# Editing a nanobody against an SIS domain-containing protein

The target is an SIS domain-containing protein from Actinomycetes: MKAASADTPALRYDDRLRRRSSAELLRGQLVTAERTNVLAALTSIDTDPAVLAAAVSLVAARRRTVVGVGRSHIHAQLFEHSLRAALGGVTVLGVDLEESVDALTDFGSTDCLVAFSFRRYRGHTISVAEIAARAGASVVAITDAAESPIAEFASSVIVVPTEGGSHLDSPTSITLVGHVLSTLASARAKGARRRLGARELLEEQLLDYTVRPSQGDA

The starting nanobody, numbered sequentially along its chain, is: DVQLVESGGGLVQPGGSLRLSCAASGRTDGILSIGWFRQAPGKAREFVVAINKNGYTFDAVSLEGRFTISRDNAKNTVYLQINSLRPEDTAVYYCASRDRVGAAIIFEPESYAYWGQGTLVTVSS

Backbone model:
Amino acid sequence: MKAASADTPALRYDDRLRRRSSAELLRGQLVTAERTNVLAALTSIDTDPAVLAAAVSLVAARRRTVVGVGRSHIHAQLFEHSLRAALGGVTVLGVDLEESVDALTDFGSTDCLVAFSFRRYRGHTISVAEIAARAGASVVAITDAAESPIAEFASSVIVVPTEGGSHLDSPTSITLVGHVLSTLASARAKGARRRLGARELLEEQLLDYTVRPSQGDA
Amino acid sequence: DVQLVESGGGLVQPGGSLRLSCAASGRTDGILSIGWFRQAPGKAREFVVAINKNGYTFDAVSLEGRFTISRDNAKNTVYLQINSLRPEDTAVYYCASRDRVGAAIIFEPESYAYWGQGTLVTVSS
Repeated sequence: MKAASADTPALRYDDRLRRRSSAELLRGQLVTAERTNVLAALTSIDTDPAVLAAAVSLVAARRRTVVGVGRSHIHAQLFEHSLRAALGGVTVLGVDLEESVDALTDFGSTDCLVAFSFRRYRGHTISVAEIAARAGASVVAITDAAESPIAEFASSVIVVPTEGGSHLDSPTSITLVGHVLSTLASARAKGARRRLGARELLEEQLLDYTVRPSQGDA
Repeated sequence: DVQLVESGGGLVQPGGSLRLSCAASGRTDGILSIGWFRQAPGKAREFVVAINKNGYTFDAVSLEGRFTISRDNAKNTVYLQINSLRPEDTAVYYCASRDRVGAAIIFEPESYAYWGQGTLVTVSS
């Protein structure tokens, strides 16, 4: 056990310098890790046929379900939000048992499941993917490794490296892949331009029905 | 390339048990999953059970948990324990290795790149 240190101005000064150095080192590690992850994700998008195949499966399906748990639920929600601007029949699932049972009850070959599943691989997401695959649905897995358990049930596997200089998985590359995939699916969807136009018209109509307060309202 | 050699087949009585082995050799570092399939005379190959690199297991629901897979990484060997054997389990049992994900899924023979020659299991009545 070390003896208790004397608290002097010189020791306090040195400690502050070390803290600044540690933060600058951490920033450099984080930037390096993000650059590496984003470049790997861009390379995958540019070269892996799975990305285009996933877009085709999404467009070909009659119903699209996006699943994720915890942080992956947030990615699933963003992806679903992006997709539904151009495609109908898009829903999102989290961990709720009744919602999951309702969604899976009629799964079949005209369904596409998109699953976000990363280390520590929540069992719910894997179970939903297995049930969907056994029912004949197309499964698109967005995951951190080809050997992840979800990949075994997927007809399209998009590997997103999330390792880096920190103990928190980076969301940046996952968000990038989701953005590119939803954009590719939207670009391939017949009727997407008409759907976007219909949405724009509805937005204008809702803005035109603003109830204005009387003068003097506070 | 990957070579797979099955062993342990034979004649057993109904209700008995049998343990099959699948020894993998060659470029085994690329194997993602090893699966067992079976083929009864005149029928298509049927998925039985698989184990992936991380030890996660996948089994055919129709086999009611009677088939258990395990792996010995030190020996590059996968085992299939078959319990409560029935005459309808009579088939040639194949070991297969899977080295890619996507396109075909773990239950489908098309997802497996390399196959053993098979070992016959006969369950006499």

All structures and outcomes here are computed predictions, and none comes from an experiment.

## Step 1: glycine 102 to valine

Gly102, in the binder's CDR3 loop, only grazes the target's Ala154, Ser155 and Val157. With valine in its place, predicted binding is severely impaired, so the starting design remains the parent sequence.

The variant has no reliable modelled pose. Valine may crowd the target, or resist a backbone shape that glycine adopts easily.

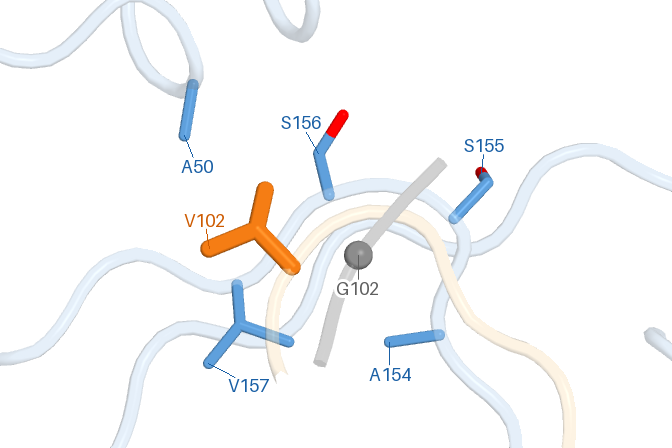
Glycine 102 to valine near target Ala154, Ser155 and Val157, with the old side chain in gray, the new one in orange and target residues in blue. These views use one predicted model apiece and draw its polar contacts as dashes; the discussion ignores those that don't recur across predictions.

## Step 2: alanine 103 to leucine

Next along CDR3, Ala103 forms a backbone-to-backbone hydrogen bond with target Ser155. I'd call leucine here a loser for predicted binding, and it is dropped.

This variant cannot be placed on the target with confidence either. Leucine could in principle make the same backbone bond, so the contacts leave the loss unexplained.

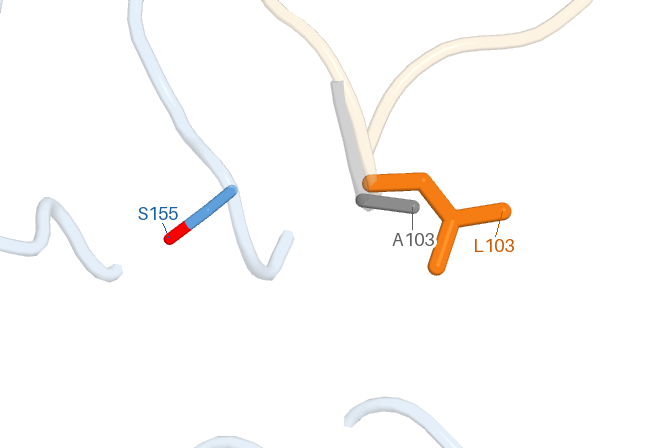
Alanine 103 to leucine, beside target Ser155.

## Step 3: alanine 103 to histidine

The same binder alanine, bonded through its backbone to target Ser155, now becomes histidine. Taken alone, this variant is predicted to bind about as tightly as the parent sequence, which keeps its alanine.

Histidine preserves the backbone bond. Since this large residue is tolerated, size alone is unlikely to explain the result with leucine.

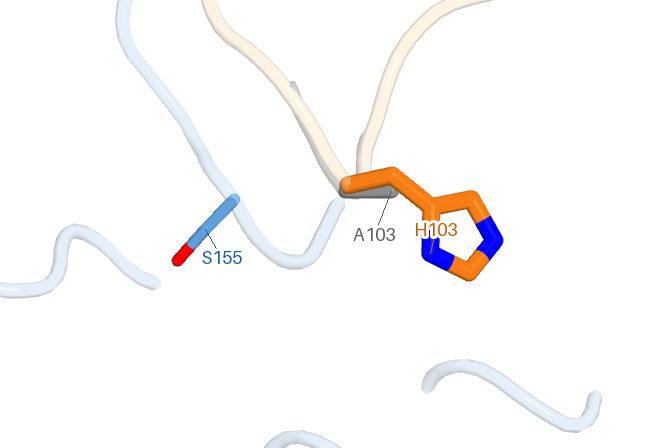
Alanine 103 to histidine, beside target Ser155.

## Step 4: isoleucine 105 to serine

Ile105 in CDR3 rests against the target's Phe153 and Ala154. The binder bearing serine here far outperforms the parent sequence in the predictions and becomes the new parent.

Ser105 still touches Phe153, and the interface shifts around it. Binder Asn52 gains a hydrogen bond to target Glu152, binder Arg98 gains one to that residue's backbone, and binder Phe107 reaches target Ala133. Meanwhile, the binder's Asn54, Tyr56 and Val101 let go of the target's Glu147, Pro149 and Val157, respectively. The smaller side chain probably lets the nanobody settle more closely around Glu152.

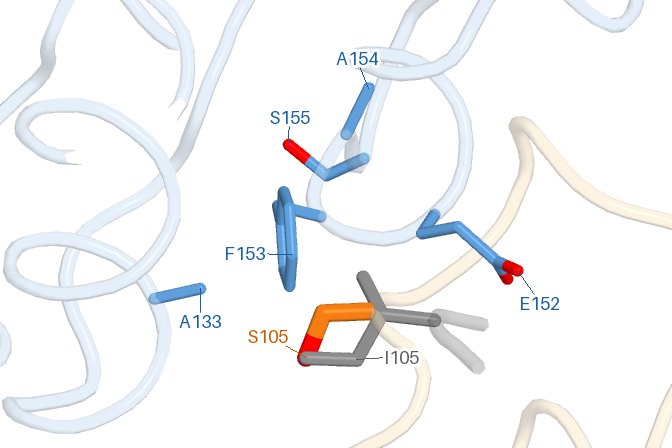
Isoleucine 105 to serine, near target Glu152, Phe153 and Ala154.

## Step 5: serine 105 to glutamine

The binder's new Ser105, lying against target Phe153, is replaced by glutamine. Binding-wise, the variant is predicted to be badly impaired, and serine stays.

No dependable pose emerges. Glutamine is polar too, so serine's advantage over both it and isoleucine seems to lie more in size than in polarity.

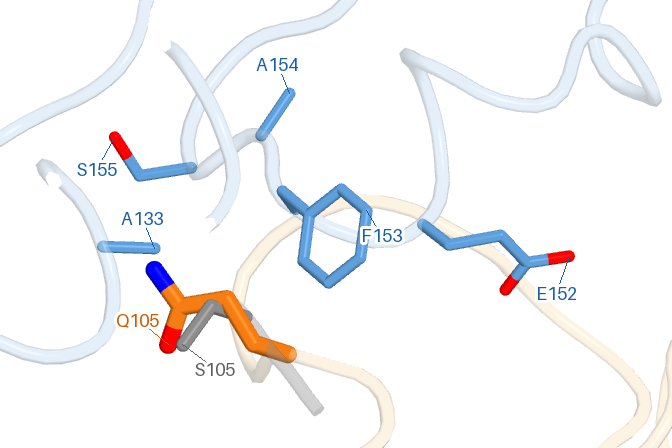
Serine 105 to glutamine, near target Glu152, Phe153 and Ala154.

## Step 6: phenylalanine 58 to tyrosine, arginine 98 to glutamine, serine 105 to asparagine

Phe58 in CDR2 and Ser105 in CDR3 both touch target Phe153. Arg98, also in CDR3, forms a salt bridge with target Glu152 and a hydrogen bond to its backbone. I'd call this trio of replacements a heavy loser for predicted binding, and none is kept.

The pose is too uncertain to read. Glutamine lacks the charge for the salt bridge, and asparagine may crowd position 105, but no single replacement can be blamed.

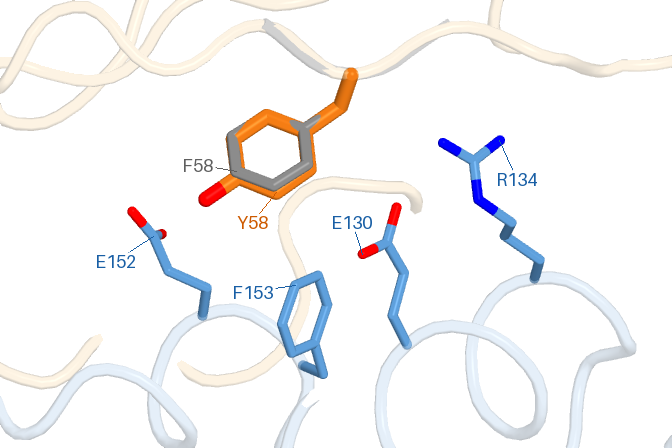
Phenylalanine 58 to tyrosine, with the variant laid onto the parent's pose near target Arg134, Glu152 and Phe153.

## Step 7: leucine 32 to tyrosine

Leu32 in CDR1 makes only glancing contact with target Glu147. Taken alone, the tyrosine variant may well bind more tightly than the parent sequence, according to the prediction, and it is carried forward.

Tyr32 lies against the target's Glu147 and Glu152 and hydrogen bonds to the latter. The gain likely comes from reach: the ring spans a gap that leucine leaves open, and its hydroxyl suits an acidic partner.

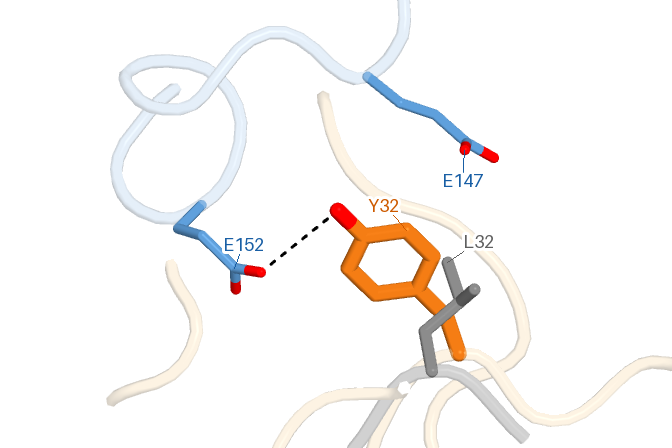
Leucine 32 to tyrosine, beside target Glu147 and Glu152.

## Step 8: aspartate 59 to glutamate, arginine 98 to asparagine, phenylalanine 107 to tyrosine

Asp59 in CDR2 hydrogen bonds through its backbone to target Arg134, and binder Arg98 pairs with target Glu152. Phe107 in CDR3 nestles among the target's Glu130, Ala133, Arg134 and Phe153. The binder bearing all three replacements is predicted to fall far short of the parent sequence, which stands.

There is no trustworthy pose to inspect. Losing the charge at position 98 is again a plausible cause, though the other changes may matter as much.

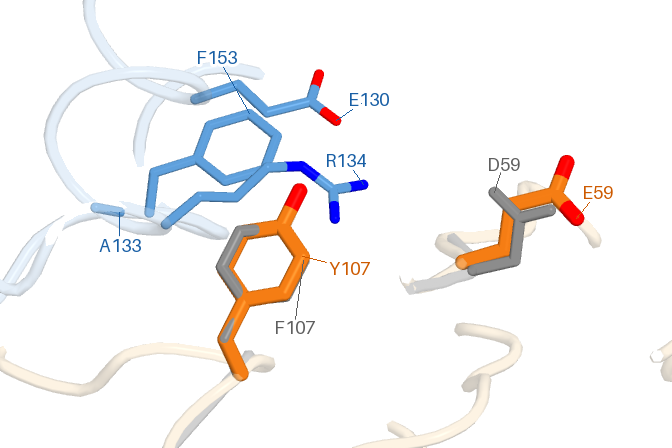
Phenylalanine 107 to tyrosine and aspartate 59 to glutamate, with the variant laid onto the parent's pose near target Glu130, Arg134 and Phe153.

## Step 9: tyrosine 32 to leucine, arginine 100 to lysine, serine 105 to valine

Binder Tyr32 engages target Glu147 and Glu152. In CDR3, Arg100 has no lasting target contact, and Ser105 touches target Phe153. Predicted binding is strongly impaired in the combined variant, so it is set aside.

Leu32 only brushes the glutamates, Lys100 finds no steady partner, and Val105 meets Phe153 and Ala154 as isoleucine did. The binder's Asn52 and Asn54 bond to the backbone of target Glu147, and its Tyr56 reaches target Tyr121. However, Glu147 loses its salt bridge with binder Lys53 and its contact with binder Val101, while binder Arg98 loses its bond to the Glu152 backbone. Undoing step 7 probably costs something, and a branched residue at 105 may partly undo step 4 as well.

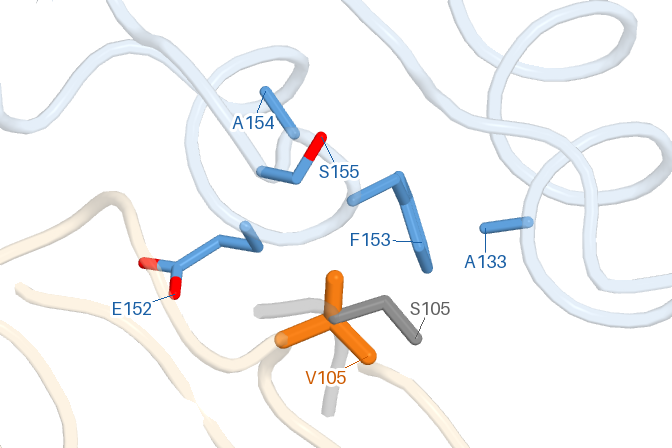
Serine 105 to valine, near target Glu152, Phe153 and Ala154.

## Step 10: alanine 103 to glycine

In the current parent sequence, Ala103 just skims the target's Ala154 and Ser155. I'd call glycine a loser for predicted binding, and alanine stays.

Gly103 does form a backbone hydrogen bond with Ser155, so the contacts do not explain the decline. Extra flexibility at this point in the loop may outweigh the bond.

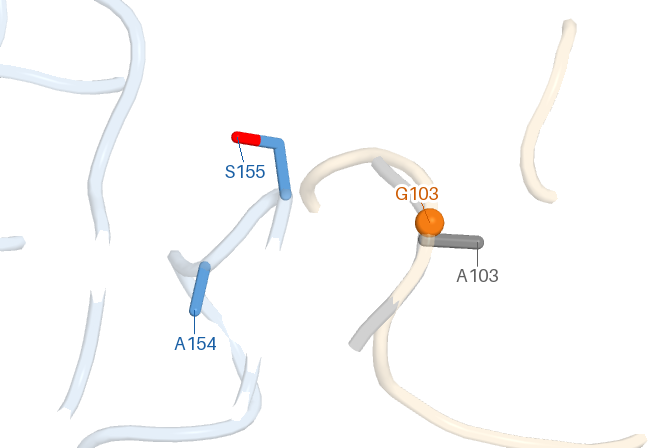
Alanine 103 to glycine, beside target Ala154 and Ser155.

## Step 11: phenylalanine 107 to tyrosine

Binder Phe107, surrounded by the target's Glu130, Ala133, Arg134 and Phe153, now changes by itself. Taken alone, the tyrosine variant is expected to bind much less tightly than the parent sequence, and it is discarded.

Tyr107 hydrogen bonds to Glu130 and Arg134 and keeps most of the ring's packing, while binder Asp59 gains a salt bridge with Arg134. These added contacts do not account for the loss. Perhaps the site fits a plain ring so closely that burying a hydroxyl costs more than its bonds repay. This replacement could also have contributed to the outcome of step 8.

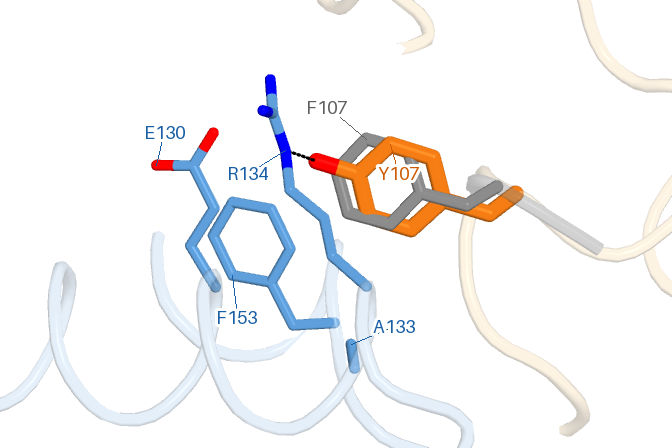
Phenylalanine 107 to tyrosine, among target Glu130, Ala133, Arg134 and Phe153.

## Step 12: tyrosine 32 to asparagine, lysine 53 to glycine, phenylalanine 58 to histidine

Binder Tyr32 contacts target Glu147 and Glu152. In CDR2, Lys53 forms a salt bridge with Glu147, and Phe58 leans on target Glu152 and Phe153. The binder bearing these replacements underperforms the parent sequence in the predictions and is not kept.

His58 retains the packing and adds a hydrogen bond to Glu152, but Asn32 and Gly53 make no steady target contact. Binder Arg98 also loses its salt bridge, and binder Val101 parts from Glu147. A looser hold on the glutamates is the likely cause, though the individual effects cannot be separated.

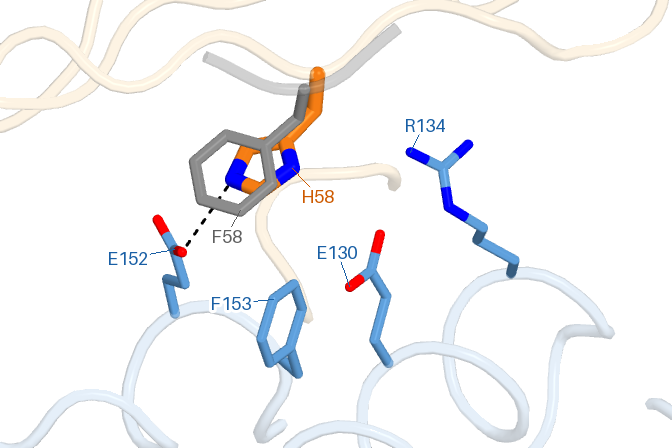
Phenylalanine 58 to histidine, near target Arg134, Glu152 and Phe153.

## Step 13: aspartate 99 to leucine, alanine 104 to glycine, isoleucine 106 to valine

All three positions lie in CDR3. Asp99 has no stable target contact, and Ala104 lightly touches target Ala154 and Ser155. Ile106 sits against target Phe153 and shares a backbone hydrogen bond with target Glu152. Binding-wise, the variant is predicted to be improved, and it becomes the parent sequence.

Leu99 remains without a steady partner, and Val106 keeps isoleucine's contacts. New backbone-to-backbone hydrogen bonds join binder Gly104 to target Ala154 and binder Gly102 to target Ala151. The loop plausibly fits more closely along the target's backbone, but the credit belongs to the replacements as a group.

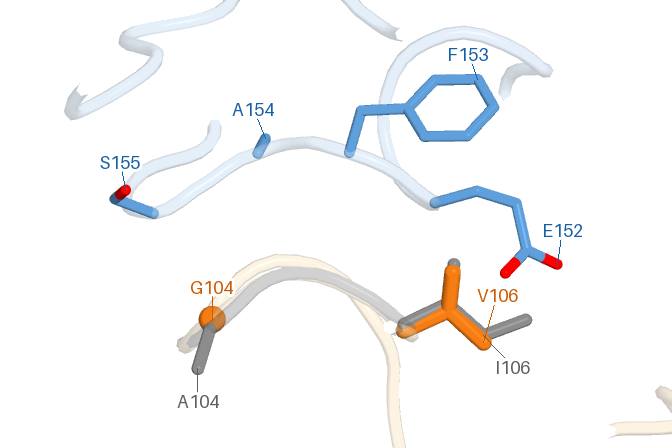
Isoleucine 106 to valine and alanine 104 to glycine, along target Glu152, Phe153, Ala154 and Ser155.

## Step 14: lysine 53 to tyrosine

Binder Lys53, the salt-bridge partner of target Glu147, becomes tyrosine. I'd call this a loser for predicted binding, and lysine is retained.

Tyr53 makes no lasting contact with the target, and binder Tyr32 slips away from Glu147. The lysine's positive charge probably helps hold this part of the interface together.

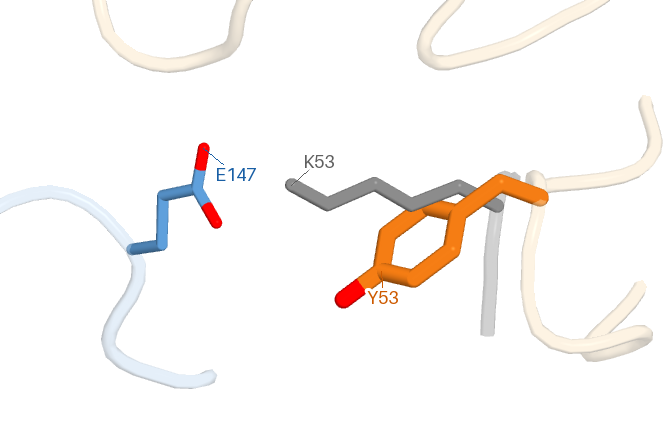
Lysine 53 to tyrosine, near target Glu147.

## The final design

The best design overall is the one from step 13: DVQLVESGGGLVQPGGSLRLSCAASGRTDGIYSIGWFRQAPGKAREFVVAINKNGYTFDAVSLEGRFTISRDNAKNTVYLQINSLRPEDTAVYYCASRLRVGAGSVFEPESYAYWGQGTLVTVSS

It carries leucine 32 to tyrosine, aspartate 99 to leucine, alanine 104 to glycine, isoleucine 105 to serine and isoleucine 106 to valine. Its predicted binding is far better than that of the starting nanobody, and its interface is modelled with confidence.

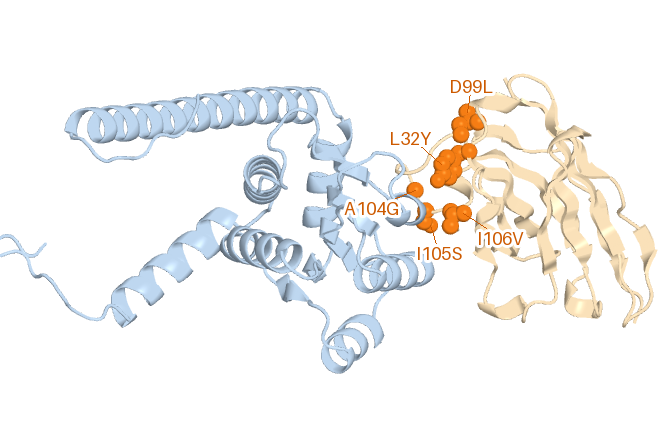
The whole final complex, with the target in pale blue, the binder in pale orange and the side chains that differ from the start as orange spheres.

## What this target wants from a binder

The predictions favor meeting the target's Glu147 and Glu152 with positive charges and hydrogen-bond donors, here the binder's Lys53, Arg98, Tyr32 and Asn52. Around target Phe153 they favor nonpolar packing from the binder's Phe58, Val106 and Phe107, with a small serine at 105. They also favor a CDR3 whose backbone bonds to the target's between Ala151 and Ala154, with glycines at binder positions 102 and 104.

In the binder, they argue against valine at 102, leucine or glycine at 103, larger side chains at 105, and tyrosine at 53 or 107. Removing Arg98 also looks risky, although it is only ever replaced alongside other residues. An added hydrogen bond is no guarantee of progress: Gly103 and Tyr107 both bring new bonds, yet both weaken predicted binding.